The target was major sperm protein from Spirurina.

Target sequence: MTSPRDTTEPVLSIDPDAAHFLITGGKSEHMLVNTGEKRIAVKVRCSDNSLFRVCPVYMFVEAGSCNNLVITRLPGPPKVDKLVFHYVPCTERDLDPKDVFKKRTKPESIKLPMDTIAPDDALQIGAIPMMVKK

Starting minibinder: DEEYDEIADEILRKFDEKREELEEKYPGAPVEIILEIVERAFNKFVRIALRRLRRSKSKRSAERFRRIFDRILEFLMRRAKEKLEEEEREEEEQ

Predicted complex (target, then binder):
């Protein structure tokens, strides 16, 4: 296979790979999967910390395993935002993911775009987030 | 190679068996929608993992492949069951 090498494909993946919210708020659930051979520590950054709550913000994802992440949006105006997932390889000797990020300054990252549905569009689609209704 | 494809097929059959169990226990329209979302995520990760394992060429990678899918399947089915139980409670309160 002549596809791109491992340097172009991150070991951390997320599904769904986008989040869509009503302006009245709501929750979006995502699975983070580590397809690599090493445990990773993950730190989540958000473009608007006053509008979104992310749980958890720090975590380990074992090699060949996955974790759940929940994003909660408060009511607010329509806007585009994102999460950035920074991740670095680590070992079983690491006990706290926060400490792992103290050692490195250039982790790899992936992004999760987040957008909103206006009230008129929500009436057309039945007022439920698209990831649930579809 | 073909060995990895056979392992993936085995895991996909295991997914179908768990799907049928949930469909019997939680009859209703929401079960199909929730399981389609879970199946799409599962298939996405099957493709990613197969690509990585074929480049690895390690026999240890085949065992790792099986374990990674068992864990992903367990996680996805637990999440699906939780959502199905939430849907039943909401429907009951109407």
């Amino acid at each position: 296979m002549t596809s791109p090498r491992d340097t172009t494909e991150p070991v951390l993946s997320i599904d769904p790979d986008a989040a869509h919210f009503l302006i009245t708020g709501g929750k979006s659930e995502h699975m983070l999967v580590n397809t690599g051979e090493k445990r990773i520590a993950v730190k989540v950054r958000c473009s608007d910390n006053s509008l979104f709550r992310v749980c958890p913000v720090y975590m380990f994802v074992e090699a060949g395993s996955c974790n759940n992440l929940v994003i909660t949006r408060l009511p607010g105006p329509p806007k585009v935002d994102k999460l950035v997932f920074h991740y670095v390889p680590c070992t079983e000797r690491d006990l706290d993911p926060k400490d792992v990020f103290k050692k490195r300054t250039k982790p790899e990252s992936i992004k999760l775009p987040m957008d909103t549905i206006a009230p008129d569009d929500a009436l057309q689609i039945g007022a439920i987030p698209m990831m649930v209704k579809k | 190679d073909e060995e990895y494809d056979e392992i993936a097929d085995e895991i996909l059959r295991k997914f179908d068996e768990k799907r049928e169990e949930l469909e019997e226990k939680y009859p209703g329209a929401p079960v199909e929608i929730i399981l389609e979302i879970v199946e799409r995520a599962f298939n996405k990760f099957v493709r990613i993992a197969l690509r990585r394992l074929r480049r690895s060429k390690s026999k240890r990678s085949a065992e790792r492949f099986r374990r990674i899918f068992d864990r992903i399947l367990e996680f996805l089915m637990r999440r699906a069951k939780e959502k199905l139980e939430e849907e039943e409670r909401e429907e009951e309160e109407q």

Every structure and outcome here came from computation, and none was measured in an experiment.

## Positions 51 and 56

We began by changing the binder's R to H at position 51 and S to R at position 56, both on helix 2. R51 had a salt bridge with target E9, while S56 grazed target E37. Once these changes were in the sequence, predicted affinity was far lower, so the starting design remained the incumbent. No reliable pose emerged. Histidine, shorter and mostly neutral, probably could not keep the bridge, though either change could have been responsible.

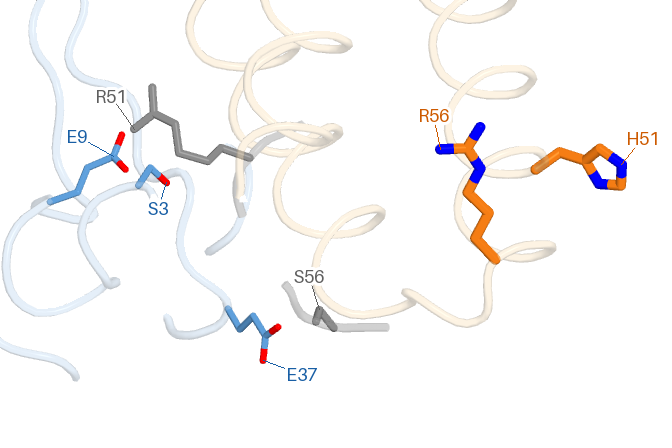
R to H at 51 and S to R at 56 are overlaid on the earlier pose, with old side chains gray, new ones orange, and target S3, E9 and E37 blue. Dashes in these pictures mark polar contacts in a single prediction; the text counts only contacts that most of the models share.

## Positions 45 and 64

Next came F to L at position 45, on helix 2, and R to F at position 64, on helix 3. F45 had covered target S13, D15, M31 and V33, and R64 had hydrogen-bonded to the target backbone at G36 and E37. Modelled binding under this pair was roughly preserved, and the incumbent stayed. L45 lost target S13, F64 lay against target A63 and G64, and binder K44 lost its hydrogen bond to target I14. Gains and losses may have cancelled.

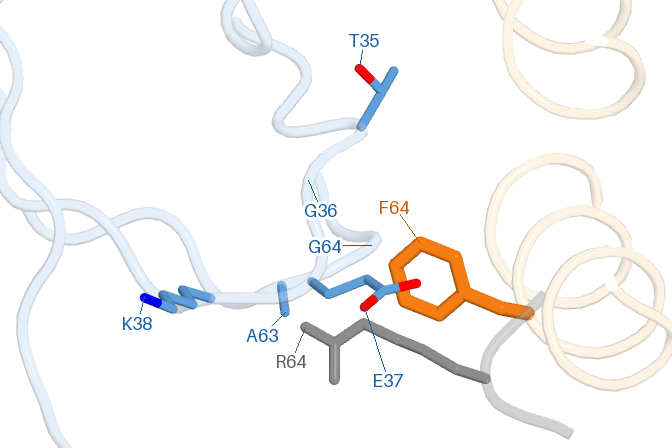
R to F at 64 is shown beside target G36, E37, A63 and G64.

## Positions 75 and 79

On helix 3, we changed F to T at position 75 and R to M at position 79. F75 had rested on target M31, C66 and N68, and R79 had a salt bridge with target E29. Scoring the variant predicted much poorer binding, and it was dropped. It could not be placed with confidence. Threonine's short, branched side chain may have suited this helix poorly, but its effect was not isolated.

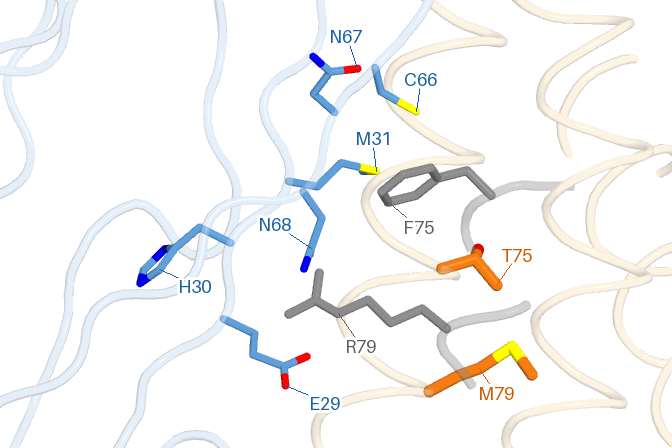
F to T at 75 and R to M at 79 are overlaid on the earlier pose near target E29, M31, C66 and N68.

## Positions 68 and 75

Then came I to Q at position 68 and F to L at position 75. Binder I68 had touched target G64, with F75 on the target's M31 patch. With both in place, computed affinity fell, and we kept the incumbent. The pose was uncertain, so I could only suspect that polar glutamine fitted badly where a hydrocarbon side chain had packed.

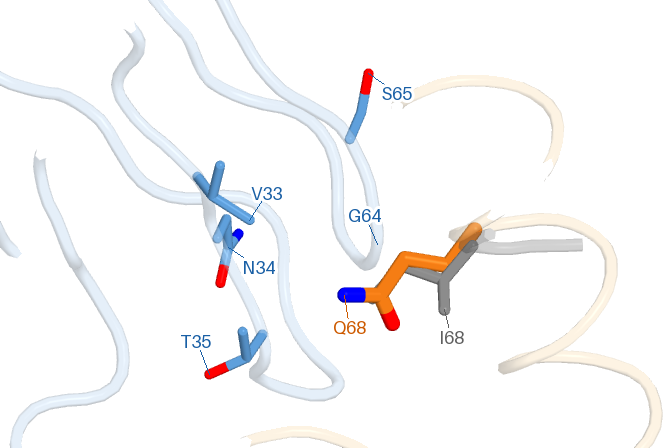
I to Q at 68 is overlaid on the earlier pose near target V33, T35, G64 and S65.

## Positions 45 and 61

This variant combined F to V at position 45 with S to G at position 61. F45 had spanned target S13, D15, M31 and V33, while S61 only brushed target E37. Predicted binding under these changes was impaired, and neither was kept. There was no dependable pose, but valine may have been too small for the patch, and glycine may have loosened helix 3.

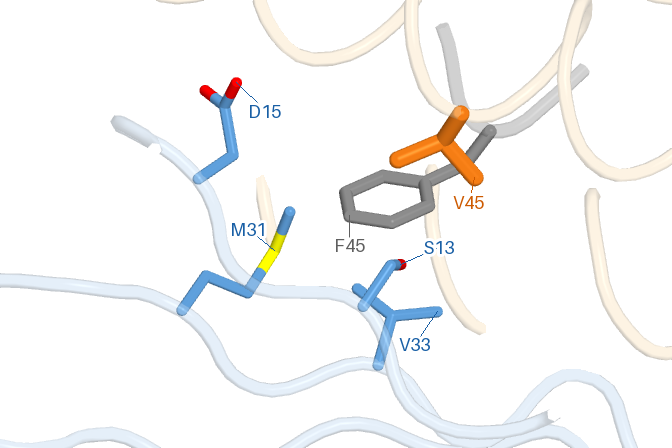
F to V at 45 is shown with target S13, D15, M31 and V33.

## Positions 68 and 75 again

Here we changed I to L at position 68, which touched target G64, and F to N at position 75, which covered target M31, C66 and N68. Scoring this pair predicted better binding, and the variant became the incumbent.

Binder L68 now reached target V33, T35, G64 and S65. N75 still touched target M31 and hydrogen-bonded to target N68. Binder R71 gained a hydrogen bond to target S65, although R79 lost its bridge to target E29. Leucine's shape and the pairing of two asparagine amides both plausibly helped, but their contributions could not be separated.

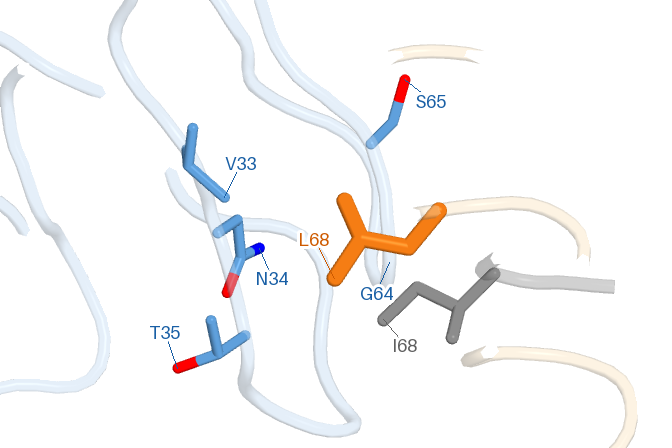
I to L at 68 is shown among target V33, T35, G64 and S65.

## Positions 71, 82 and 90

Three helix 3 changes followed: R to W at position 71, E to S at position 82 and E to F at position 90. R71 had hydrogen-bonded to target S65, E82 sat near the like-charged target E29, and E90 had no lasting contact. Once all three were in, expected affinity was lower, and the incumbent stood. W71 lay on target C66 and N67, while the other two found no steady partner. Losing the hydrogen bond may have outweighed the new packing.

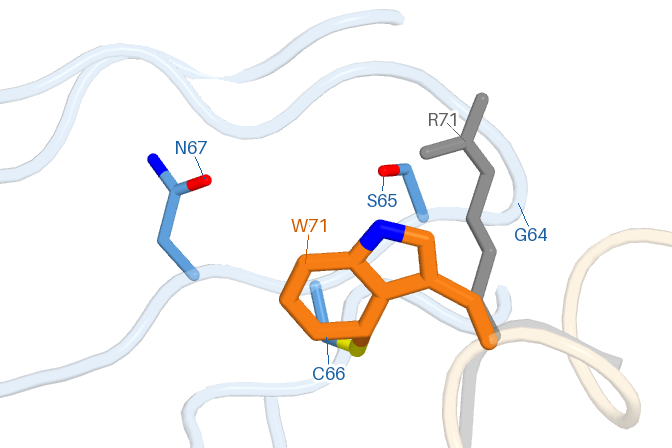
R to W at 71 is shown beside target S65, C66 and N67.

## Positions 45, 61 and 72

We then tried F to L at position 45, S to Y at position 61 and I to W at position 72. F45 and I72 had shared target M31 and V33, and S61 had hydrogen-bonded to target E37. Modelled binding under this trio was severely impaired, so it was discarded. No trustworthy pose resulted. Since leucine at 45 had been tolerated in another combination, crowding by the new aromatic rings seemed a likelier cause.

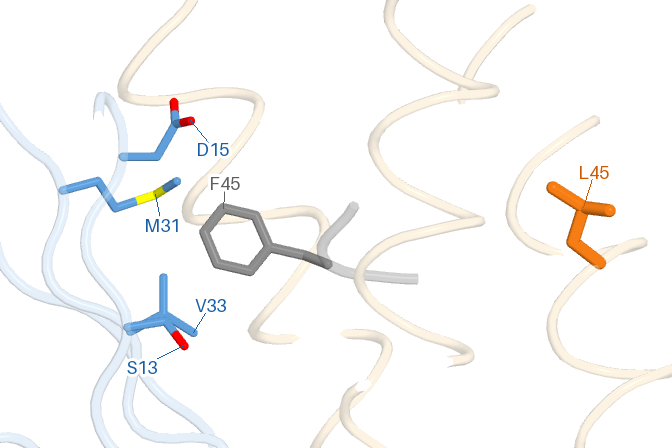
F to L at 45 is overlaid on the earlier pose against target S13, D15, M31 and V33.

## Positions 64 and 90

R to F at position 64 returned, now with E to M at position 90. In the incumbent, R64 leaned on target A63 and G64, and E90 had no steady partner. Scoring suggested stronger predicted binding, and both changes were carried forward. Binder F64 touched target G64, while M90 made no lasting contact. Elsewhere, binder R55 gained a salt bridge to target E9 and N75 reached target C66, but R71 lost its bond to target S65. These contacts did not clearly explain the gain.

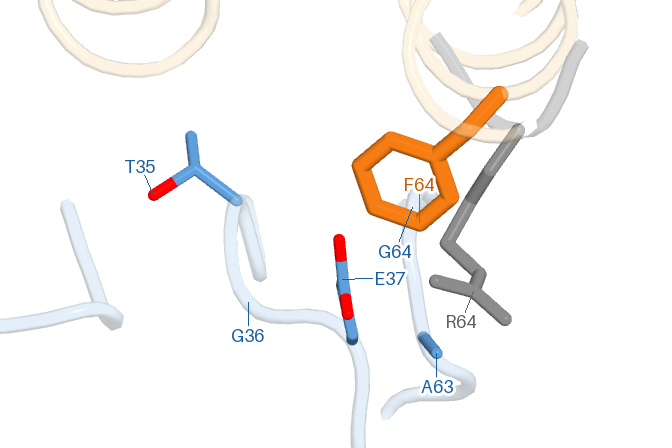
R to F at 64 is shown with target T35, G36, E37, A63 and G64.

## Positions 52 and 87

The next variant had R to Y at position 52 and E to L at position 87. R52 had hydrogen-bonded to target T35 and the backbone of E9, while E87 had no regular contact. With these in the sequence, predicted affinity dropped, and the incumbent remained. The pose shifted: Y52 hydrogen-bonded to target S13, and L87 met target V132. Binder R47 replaced K44 in bridging to target D15, and F45 lost target D15 and M31. That rearrangement probably cost more than it returned.

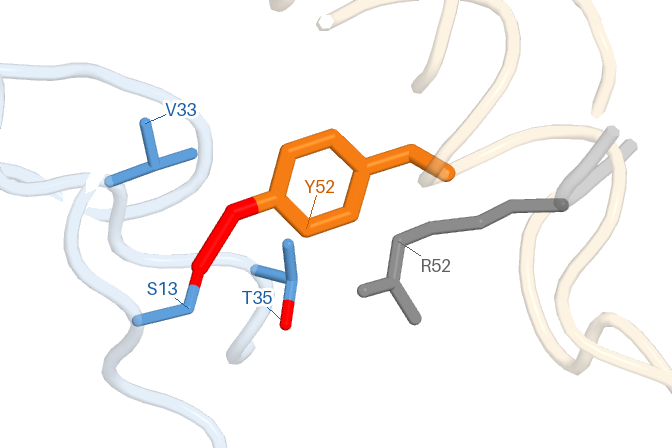
R to Y at 52 is shown near target S13, V33 and T35, with the old binder overlaid on the new pose.

## Positions 76 and 88

We changed L to P at position 76, which rested on target M31, and E to Q at position 88, which had no stable contact. Computed binding under this pair was greatly weakened, and we set it aside. The pose was unresolved. Proline lacks the backbone hydrogen that a helix needs, so it likely disrupted helix 3 at the interface.

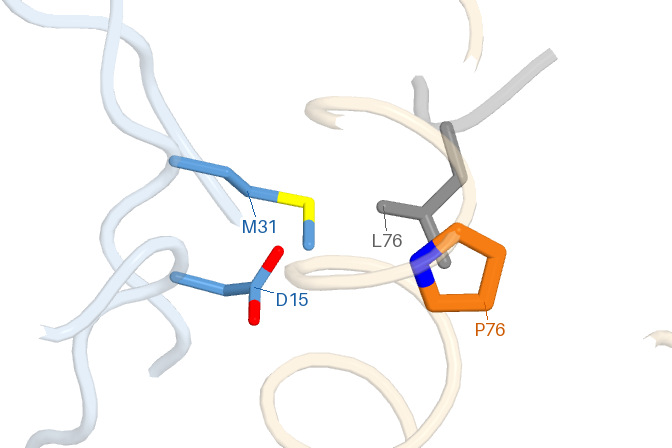
L to P at 76 is overlaid on the earlier pose near target D15 and M31.

## Positions 20, 61 and 72

Next were E to A at position 20, on helix 1, S to M at position 61 and I to V at position 72. Only I72 had steady contacts, with target M31 and V33. Scoring the three predicted better binding, giving us a new incumbent.

In a shifted pose, V72 kept both partners, M61 lay against target E37, and A20 had no steady contact. Binder K83 reached target M130, and R52 traded packing for a hydrogen bond to the target's T35 backbone. Smaller valine and longer methionine may have reseated the helix, though no single change could be credited.

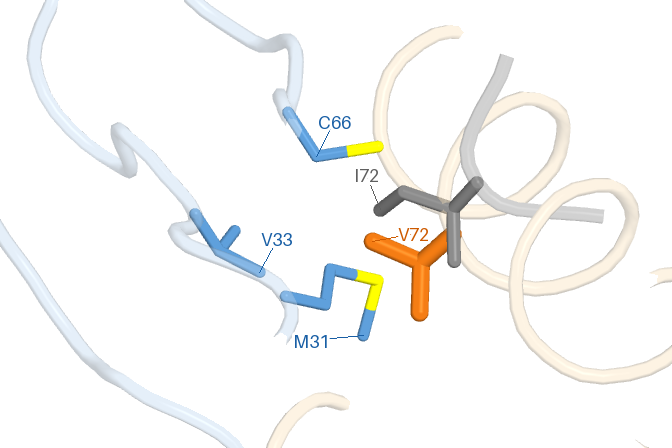
I to V at 72 is shown with target M31, V33 and C66.

## Positions 71 and 79

This variant carried R to N at position 71 and R to M at position 79. R71 had hydrogen-bonded to the target's G64 backbone and touched S65, while R79 now bridged to target D15 and touched E29. Once both were in, expected affinity was about the same, so the incumbent stayed. N71 reproduced arginine's contacts, and M79 kept only target E29. The salt bridge from position 79 therefore seemed dispensable.

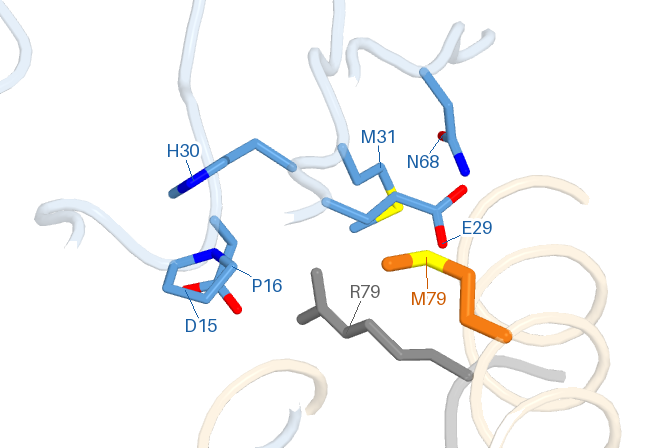
R to M at 79 is shown near target D15, E29 and M31.

## Positions 44 and 83

Then we changed K to Y at position 44 and K to I at position 83. K44 had a salt bridge with target D15 and a hydrogen bond to the I14 backbone, and K83 lay on target M130. Predicted binding under these changes was badly impaired, and both were rejected. No convincing pose was found. Uncharged tyrosine could not replace the salt bridge, a plausible cause, although position 83 may have contributed.

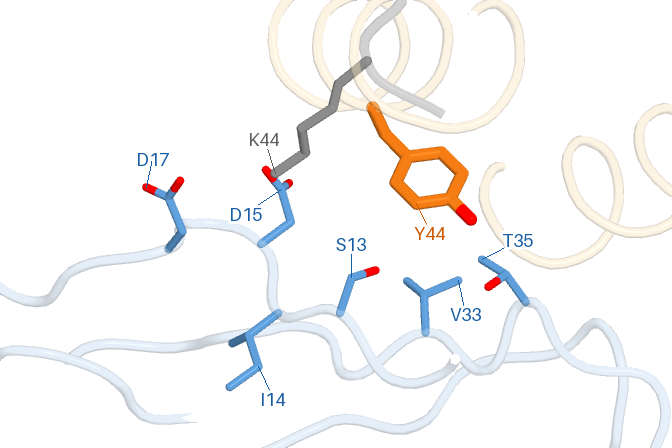
K to Y at 44 is shown beside target S13, I14, D15 and D17.

## Positions 65 and 71

Here the changes were F to Y at position 65 and R to K at position 71. Binder F65 had skimmed target T35, and R71 had bonded to the target's G64 backbone. Scoring them predicted poorer binding, and the incumbent held. Y65 gained a hydrogen bond to the target's T35 backbone, while K71 touched target S65 but lost the bond to G64. That loss may have mattered, since the tolerated asparagine had kept it.

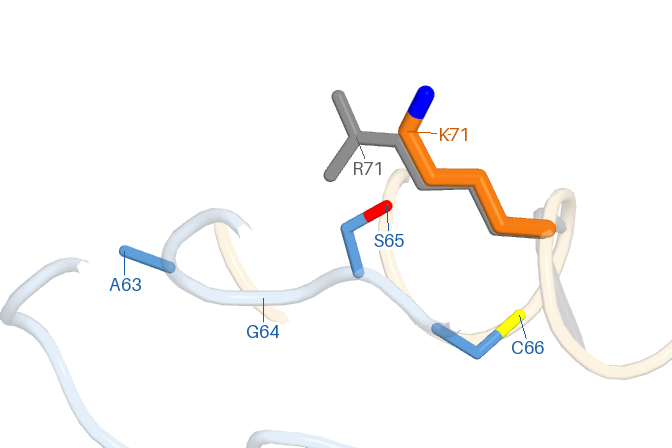
R to K at 71 is shown with target A63, G64, S65 and C66.

## Positions 55, 72 and 90

We combined R to N at position 55, V to E at position 72 and M to S at position 90. R55 had faint contact with target R5, D6 and E9, V72 sat on target M31 and V33, and M90 now touched target G126. With these in place, modelled affinity was far lower, and the variant was dropped. It had no reliable pose. Pressing a charged glutamate onto hydrophobic residues was the likeliest problem.

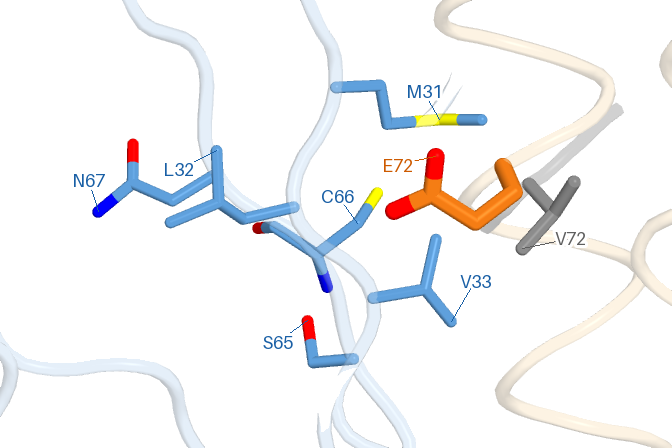
V to E at 72 is overlaid on the earlier pose near target M31, V33 and C66.

## Positions 52, 77 and 79

Another variant had R to K at position 52, M to F at position 77 and R to M at position 79. R52 had hydrogen-bonded to target T35, M77 had no steady contact, and R79 met target D15 and E29. Computed binding under these changes was essentially preserved, and we retained the incumbent. K52 bonded to the side chain of target T35 but not its backbone, F77 found no partner, and M79 kept target E29. Those remaining contacts apparently sufficed.

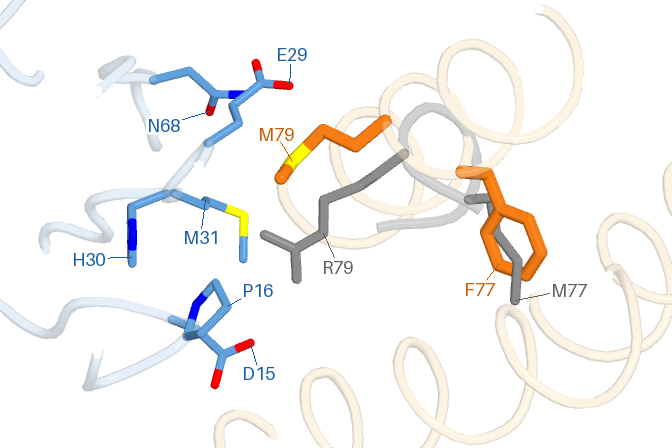
R to M at 79 and M to F at 77 are shown with target D15, E29 and M31.

## Positions 71 and 75

We changed R to H at position 71 and N to L at position 75. R71 had bonded to the target's G64 backbone, and N75 to target N68 while touching M31 and C66. Scoring the pair predicted far poorer binding, and neither was adopted. The binder could not be placed reliably. Leucine's side chain could not hydrogen-bond, and histidine may have missed the backbone, so both polar links may have gone.

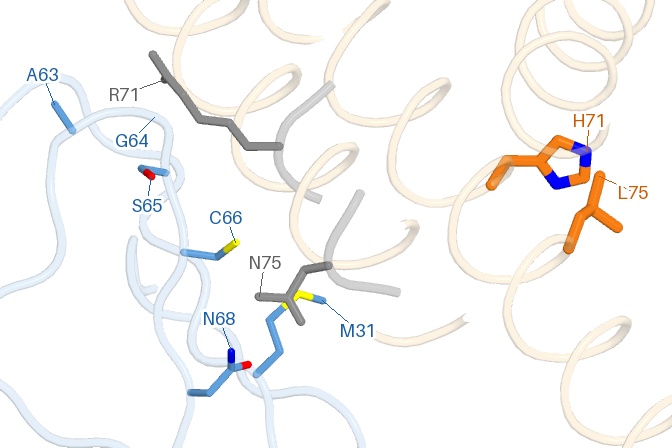
R to H at 71 and N to L at 75 are overlaid on the earlier pose near target M31, G64, S65 and N68.

## The resulting design

The best design overall was the incumbent established by the changes at positions 20, 61 and 72: DEEYDEIADEILRKFDEKRAELEEKYPGAPVEIILEIVERAFNKFVRIALRRLRRSKSKRMAEFFRRLFDRVLENLMRRAKEKLEEEERMEEEQ

It carried E to A at position 20, S to M at 61, R to F at 64, I to L at 68, I to V at 72, F to N at 75 and E to M at 90. Its predicted binding was far better than the starting design's, and its interface was modelled with confidence.

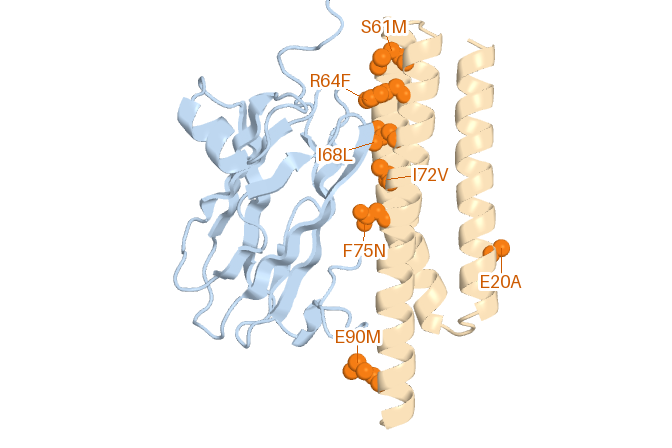
The final complex is shown with the target pale blue, the binder pale orange, and side chains that differ from the start as orange spheres.

So what did this target want? The predictions favored a hydrophobic center, with binder F45, V72 and L76 around target M31 and V33, extended by binder F64 and L68 over target T35 and G64.

Around that center, they favored polar partners: lysine at 44 for target D15, arginine at 51 for target E9, arginine or lysine at 52 for target T35, arginine or asparagine at 71 for the target's G64 backbone, and asparagine at 75 for target N68. Position 79 accepted either arginine or methionine.

Because changes always came in groups, the warnings were inferences too. The predictions argued against charge or great bulk at binder position 72, proline at 76, valine at 45, glutamine at 68, threonine or leucine at 75, histidine, lysine or tryptophan at 71, and giving up the positive side chains at 44, 51 and 52.